# Nanobody contacts on an smtB-type repressor: what each change did

The target is a transcriptional repressor, an smtB homolog from Acholeplasmataceae; the sequence may be one domain of it.

Target: MACKENCNCTLFHKDVIDKVENKMKDDKTYIEISELLKVMSDLTRIKMLEAISEDELCVCDLGHVLGITKSAVSHQLKTLKKYNLVSSNRIGKMVYYKLKNKAIIDLIHASYKELRG

Starting nanobody, numbered straight along the chain: QVQLVESGGGSVQPGESLRLSCQASGRTFSSMSMAWYRQAPGKQRELVARIFRYGRGAYGDSAWGRFTISRDNTRNTVYLQMTSLNVEDTAVYYCNGRPWDEENLGGDVNYWGRGTQVTVSS

Co-folded model of the target and the binder:
Amino acid sequence: MACKENCNCTLFHKDVIDKVENKMKDDKTYIEISELLKVMSDLTRIKMLEAISEDELCVCDLGHVLGITKSAVSHQLKTLKKYNLVSSNRIGKMVYYKLKNKAIIDLIHASYKELRG
Amino acid sequence: QVQLVESGGGSVQPGESLRLSCQASGRTFSSMSMAWYRQAPGKQRELVARIFRYGRGAYGDSAWGRFTISRDNTRNTVYLQMTSLNVEDTAVYYCNGRPWDEENLGGDVNYWGRGTQVTVSS
């Protein structure tokens, strides 16, 4: 916790503070990380990302796997696409979704490992 | 490495049927998304059909209602059953394999066969 009034942080922690400051990223980076975590903080979206990591899936596939309506799936996919977590590909009349990169699944799996222990 | 070998191409008359086969070797076939593409003279290569690793098929506009893609994981083979063929289906048909694993989640690695000619003429 940051020192408040009459705290002698400079005397106590100067070398540590310098090292920490040198390792901190810029605010833009932390804003981006925060937004990503907000997007992933939804139960349905986490399950959807896990499902898509197994194969490309359409709205109907995801509705079946997740036990929700097509409308609910479409809403969630719009959010995921807005944040560049998934991409879409049309094949005939159907649109299929896939992950844009591995990092999101690694985050989900790391969270799982942490919770299990 | 994955090697893909197509077979079953040939010459047929309009309205007839043809079955293409593609046998895969190398990486585990069951982890691959498989597809058929085609390229007619003077045209861009187009997706005909894709079969996802869990067996769901997806069809391009040119194939919908007439073609069926299927896979046999015990024989490492993907098939394209083509019916009601017409002259516009004349093309070289290519087998495509895309591994679906942690190393290829973005889908950048793709394997291609040499192609098999299908000619539909009266």

Every structure and every binding outcome below is a computer estimate drawn from predicted interfaces; nothing here has been measured in the lab.

## CDR2 and CDR3 over the target's 53–61 stretch

The first design combined T28→S/Y54→R/L105→G. It was a poorer predicted binder than the start, which remained the current lead. In the start, the binder's Y54 hydrogen-bonded to the target's E54 and lay against it, while L105 in CDR3 covered the target's K102. T28 had no lasting contact. None of the three new residues was placed dependably by the model. One likely factor is that glycine has no side chain with which to cover K102, but the changes came together and can't be separated.

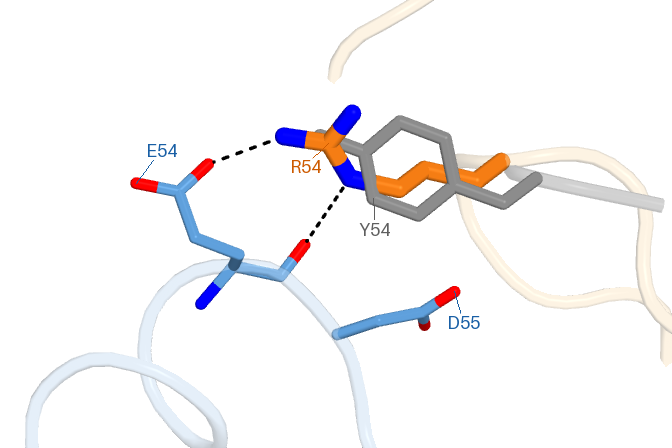
Close-up of Y54→R near the target's E54 and D55, with the old side chain in gray, the new one in orange and the target's residues in blue. The close-ups each come from a single predicted structure, whose polar contacts are dashed; the text goes by what most predictions agree on, which may be fewer bonds.

Next came Y54→F/R56→E/Y59→I, all in CDR2. This design was also predicted to be deleterious, and the start stayed the current lead. R56 had formed a salt bridge with the target's D61, and Y59 had shared a backbone-to-backbone hydrogen bond with G92. The model gave no trustworthy position for any of the replacements. A plausible reason is charge: E56 would put a negative group where a positive one had faced the acidic D61.

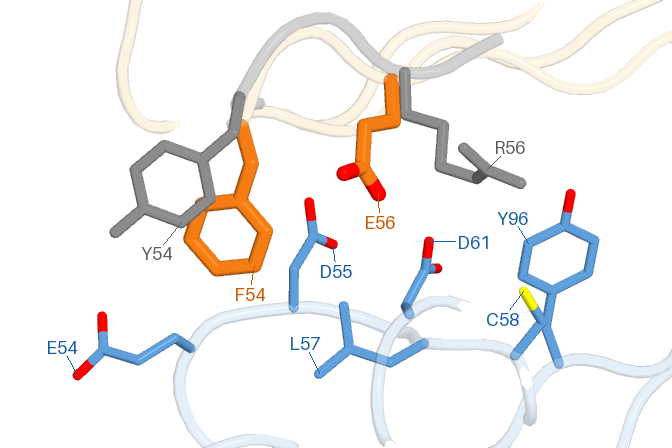
Close-up of Y54→F and R56→E, laid onto the earlier design's pose, with the target's E54, D55, D61 and Y96 among the residues drawn.

The following design carried F52→E/Y54→N. It came out behind in the prediction, so the lead did not change. The binder's F52 had rested on the target's D55, E56 and Y96, next to Y54 and its contacts with E54. Neither new side chain settled into a reliable position. The loss may stem partly from giving up F52's aromatic surface beside Y96, though Y54 changed at the same time.

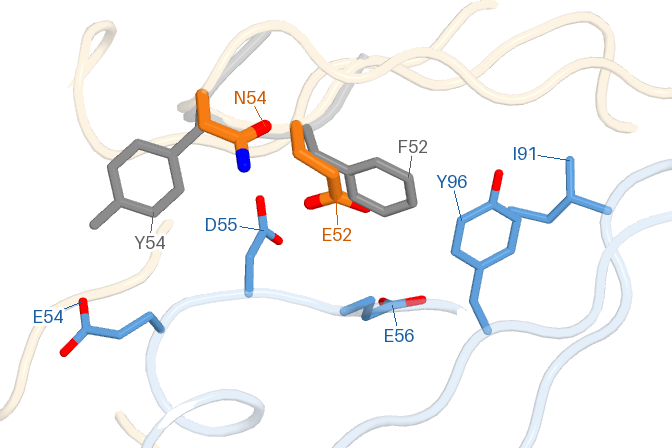
Close-up of F52→E and Y54→N, laid onto the earlier design's pose, with the target's E54, D55, E56, I91 and Y96.

Then F52→R/Y54→F/W100→N were tried together. The result was a poorer predicted binder, and the start was kept. In CDR3, W100 had hydrogen-bonded to the backbone of the target's S53 and E54 and covered E54, D55 and E56. With the changes, all three positions lost a dependable placement. Asparagine is much smaller than tryptophan, so lost coverage is a fair inference. The positive charge of R52, close to acidic residues, was not enough to rescue the group.

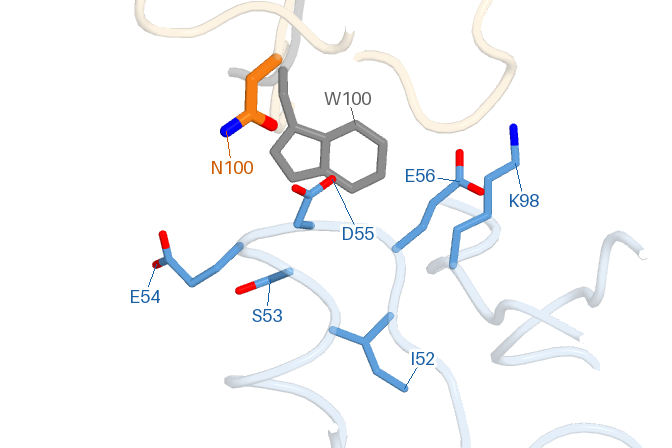
Close-up of W100→N, laid onto the earlier design's pose, with the target's S53, E54, D55, E56 and K98 among the residues drawn.

Another CDR2 set was F52→K/R53→L/R56→L. It was expected to reduce affinity, and the start held its place. R53 had been busy: its side chain formed a salt bridge with E54 and a hydrogen bond to that residue's backbone, while its own backbone hydrogen-bonded to D55. R56 had paired with D61. Leucine can't form a salt bridge, so two charge pairings with the target's acids were probably forfeited. The model could not place the new residues with any assurance.

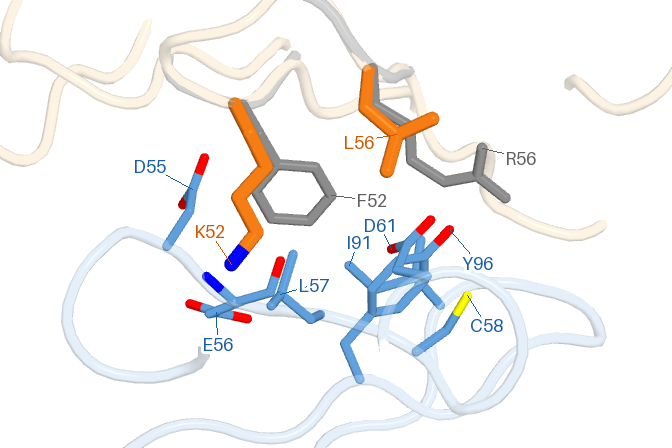
Close-up of F52→K and R56→L, laid onto the earlier design's pose, with the target's D55, E56, D61, I91 and Y96 among the residues drawn.

F52→P/Y54→L/E102→P spread the changes over both loops. This design too was a poorer predicted binder, leaving the start as the current lead. The binder's E102 had lain along the target's K102, an acid beside a base. Proline carries no charge to offer that lysine, which may have contributed, as may the loss of F52's ring. No replacement had a clear position, and the set doesn't show which change did the harm.

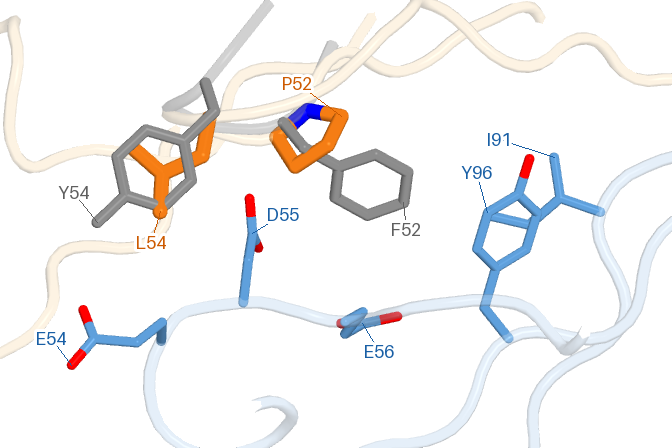
Close-up of F52→P and Y54→L, laid onto the earlier design's pose, with the target's E54, D55, E56, I91 and Y96.

A single change in CDR3 followed: N104→G. It was predicted to be neutral, about level with the start, and was not carried forward. N104 had made no lasting contact with the target, and G104 was not placed firmly either. That fits a position where the side chain matters little to the interface.

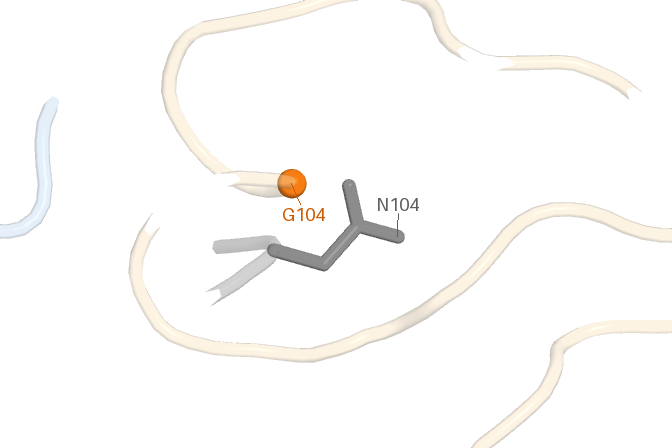
Close-up of N104→G, with no target residue near enough to be drawn.

## The front of CDR2 and its neighbors

R53→K/Y54→L was a better predicted binder than the start, and the pair became the current lead. K53 kept the side-chain hydrogen bond to the backbone of the target's E54 and its own backbone bond to D55, but gave up the salt bridge with E54. L54 lost tyrosine's hydrogen bond, yet rested on both E54 and D55 and gained a backbone hydrogen bond to D55. Elsewhere, backbone bonds from Y59 and G106 disappeared, and the binder's E102 came near D106, a like charge. On balance, the contacts don't clearly explain the gain, and the pair can't be split.

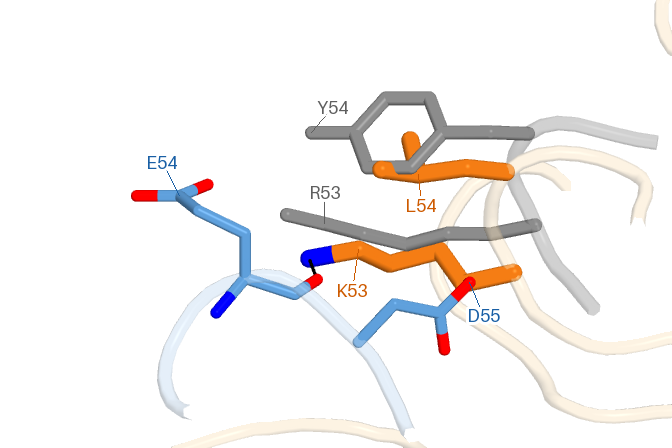
Close-up of R53→K and Y54→L, with the target's E54 and D55.

Built on that lead, F52→K/R56→N/E102→Q was predicted to be strongly deleterious, and the lead stayed put. By then the binder's E102 both touched the target's K102 and formed a salt bridge with it, while R56 still paired with D61. Asparagine and glutamine are uncharged, so both salt bridges would be lost, a reasonable partial explanation. The model had no firm position for the three new side chains.

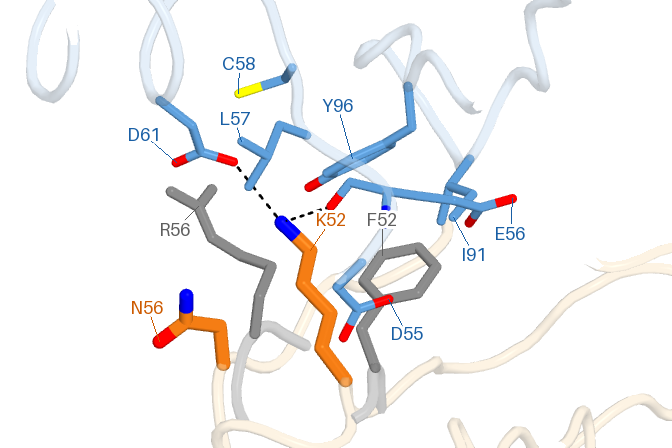
Close-up of F52→K and R56→N, with the target's D55, E56, D61, I91 and Y96 among the residues drawn.

G57→Y/E102→W was the next design. It fell far behind in the prediction, and the lead was unchanged. G57 had only grazed the target's Y96, whereas E102 held its salt bridge with K102. Tryptophan has no negative charge to keep that pairing, which may be part of the answer. Y57 was not reliably placed either, and its share of the loss is unknown.

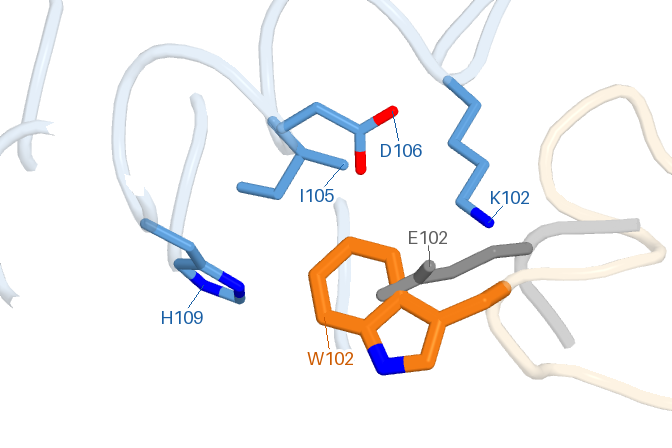
Close-up of E102→W, with the target's K102, I105, D106 and H109.

## CDR3 over K98 to K102

M32→F/N104→G/N110→H came out ahead in the prediction and was carried forward as the current lead. Oddly, the changed residues did little themselves: F32 and H110 had no lasting contact, and G104 only brushed the target's K98. The differences lay around them. The binder's R98 now lay along K98, W100 touched S53 instead of K98, and G106 gained a backbone-to-backbone bond with K100, while E102 no longer rested on K102. N104→G alone had been neutral in the starting design, but that doesn't tell us which change helped here.

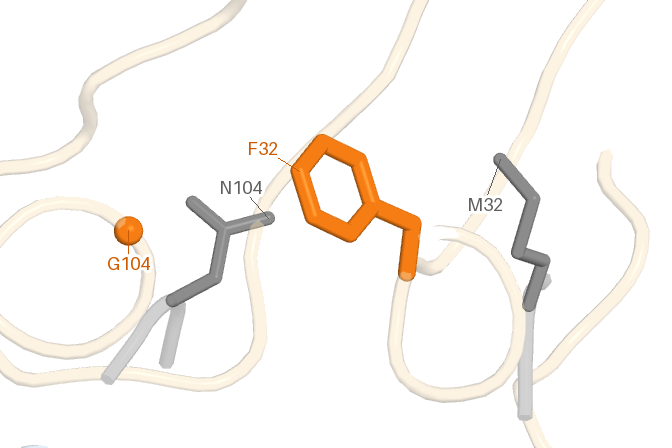
Close-up of M32→F and N104→G, with no target residue near enough to be drawn.

L105→V was tested alone. It was a poorer predicted binder, and the lead was kept. L105 had made a backbone hydrogen bond to the target's K98 and covered K102; V105 merely skimmed K102. G106 also lost its backbone bond with K100, and the binder's R98 again sat near K98 without resting on it. Valine is smaller than leucine, so reduced coverage of K102 is a sensible inference.

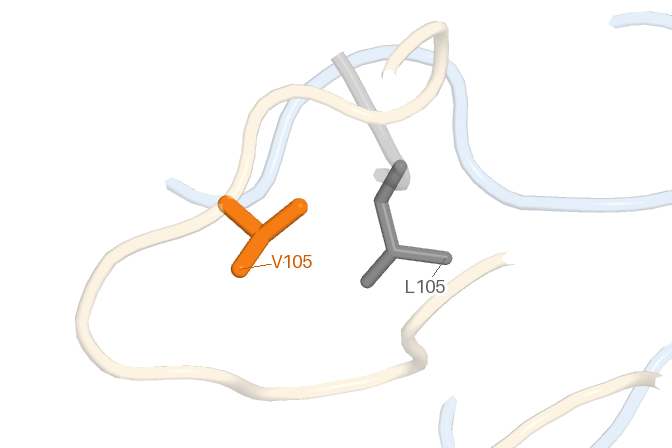
Close-up of L105→V, with the old binder laid onto the new pose and no target residue near enough to be drawn.

R56→K/A58→Q/R98→E touched both loops. The design was a far poorer predicted binder and was dropped. R98 had formed a salt bridge with the target's E56, A58 had nestled against I91 and Y96, and R56 had paired with D61. No new residue found a convincing position. Glutamate at 98 would set two negative charges near each other, a likely contributor, though the other changes may have mattered as much.

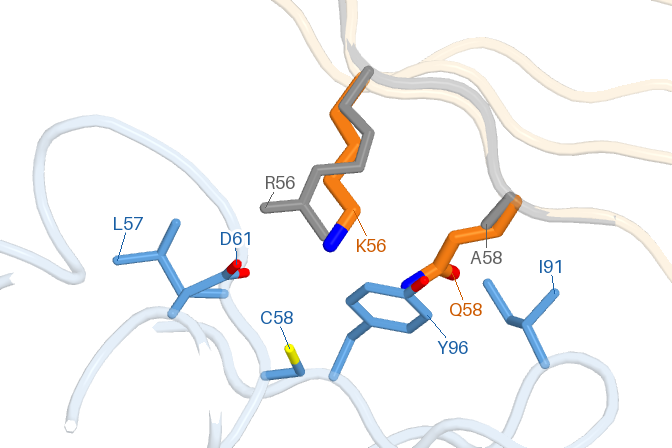
Close-up of R56→K and A58→Q, laid onto the earlier design's pose, with the target's D61, I91 and Y96 among the residues drawn.

P99→G, again a single change, was expected to enhance affinity and gave a new current lead. Neither P99 nor G99 had a lasting contact with the target, so any benefit must be indirect. K53's side-chain hydrogen bond moved from the backbone of E54 to that of S53, and K53 also rested on D55. W100 shifted from S53 to L99, and L54 let go of E54. Glycine is more flexible than proline, which may have let CDR3 settle differently.

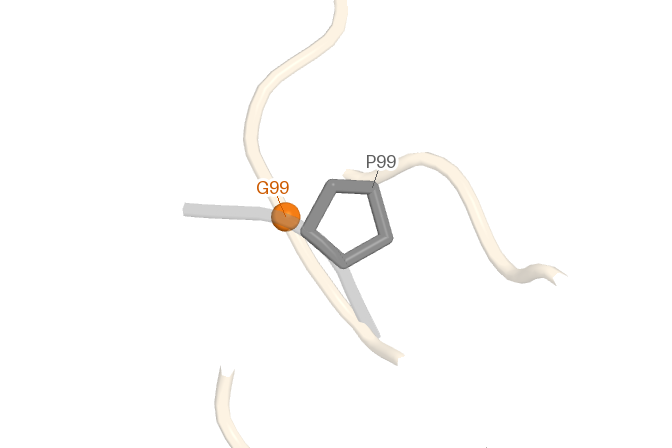
Close-up of P99→G, with no target residue near enough to be drawn.

## CDR2 around D55, I91 and Y96

F52→W/L54→V was predicted to be heavily deleterious, and the lead stood. W52 looked good locally: it touched D55, E56, I91 and Y96 and hydrogen-bonded to E56. K53 gained a salt bridge with E54 but lost its bond to the backbone of S53. V54 kept its backbone bond to D55 without leucine's side-chain contact, and the binder's R98 lost its salt bridge with E56. That lost charge pairing may have weighed on the result, but the contacts alone don't account for so large a drop.

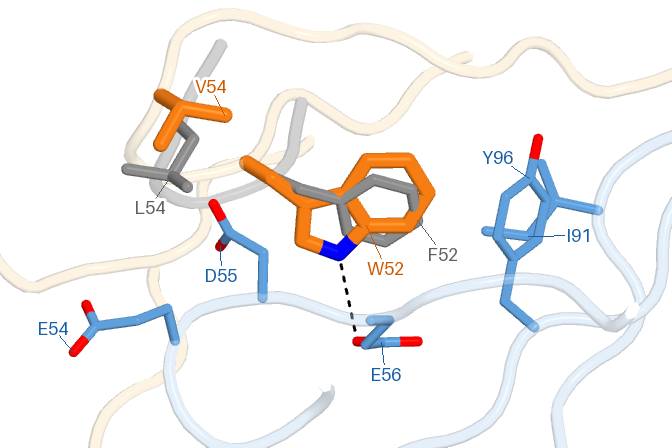
Close-up of F52→W and L54→V, with the target's E54, D55, E56, I91 and Y96.

K53→R/G55→A/R98→G came out far behind in the prediction, so the lead remained. R53 reproduced K53's contacts with S53 and D55, and A55 lost only a faint touch on D55. G98, however, gave up both the salt bridge with E56 and the contact with K98. Several CDR3 contacts also vanished, from W100, E102 and G106. The missing charge at 98 is the most visible candidate, not a proven cause.

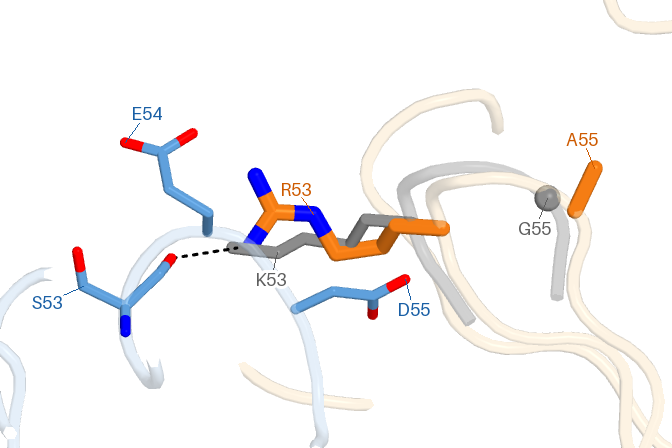
Close-up of K53→R and G55→A, with the target's S53, E54 and D55.

A58→N, made alone, was a far poorer predicted binder and was not kept. Its contacts suggest otherwise: N58 still lay against I91 and Y96 and added a hydrogen bond to Y96, and G106 formed a backbone bond to N101. The contacts therefore don't explain the result. Asparagine is larger than alanine, so crowding is possible.

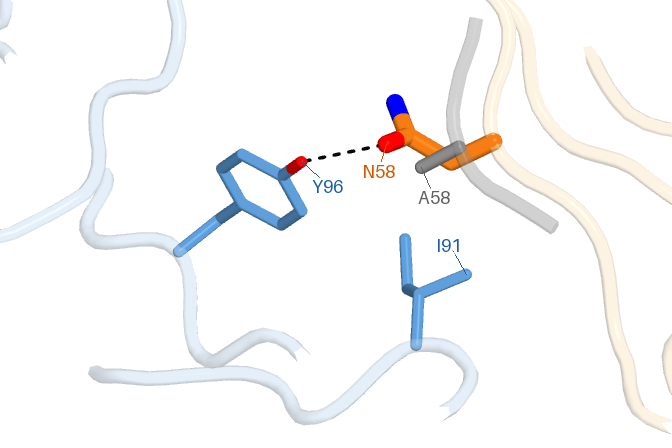
Close-up of A58→N, with the target's I91 and Y96.

A58→M, also alone, was likewise predicted to be strongly deleterious, and the lead was retained. Methionine is nonpolar, as the I91 and Y96 surroundings might seem to invite, yet the model found no dependable position for it. It too is bulkier than alanine, which again points to limited room.

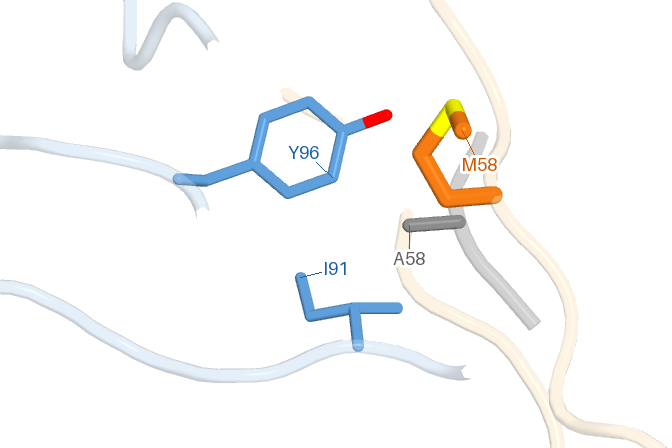
Close-up of A58→M, with the target's I91 and Y96.

## What this target wants from a binder

The overall best was the P99→G design, which also carried M32→F, R53→K, Y54→L, N104→G and N110→H. It was a far better predicted binder than the start, with moderate confidence in its interface.

Final design: QVQLVESGGGSVQPGESLRLSCQASGRTFSSFSMAWYRQAPGKQRELVARIFKLGRGAYGDSAWGRFTISRDNTRNTVYLQMTSLNVEDTAVYYCNGRGWDEEGLGGDVHYWGRGTQVTVSS

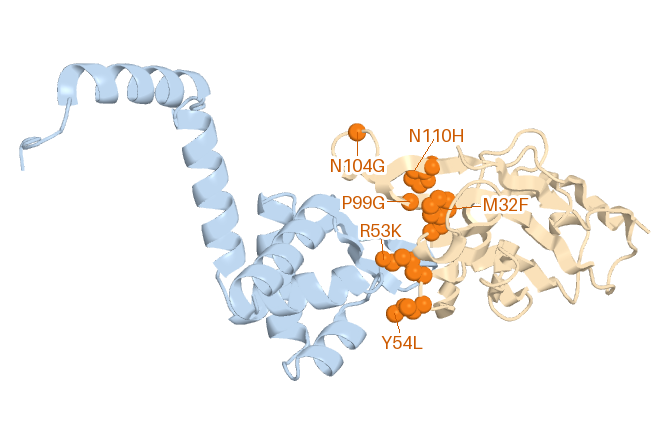
The whole final complex, with the target in pale blue, the binder in pale orange and the side chains that differ from the start as orange spheres.

The predictions favor basic side chains facing the target's acids: R98 toward E56 and R56 toward D61. Every replacement at these positions sat in a losing group, including lysine at 56, so arginine is the safer choice, though neither position was tested alone. At 53, lysine or arginine could reach the backbone of S53 or E54; leucine appeared only in a losing group.

F52 is best left as phenylalanine, beside E56 and Y96. Five substitutes lost, tryptophan among them, but always in company. Position 54 is less clear, since leucine appeared in both a winning and a losing group. A58 gives the firmest lesson: keep it small, because asparagine and methionine each failed alone by a wide margin.

In CDR3, the predictions favor leucine at 105, an acid at 102 facing the target's K102, and a broad aromatic at 100, which in the final model spans L99 to K102 and I105. Only the leucine has support from a single change. Glycine at 99 helped by itself, and 104 tolerated glycine.

What to avoid, then, is bulk at 58, a trimmed side chain at 105 and, more tentatively, the loss of positive charge at 56 or 98.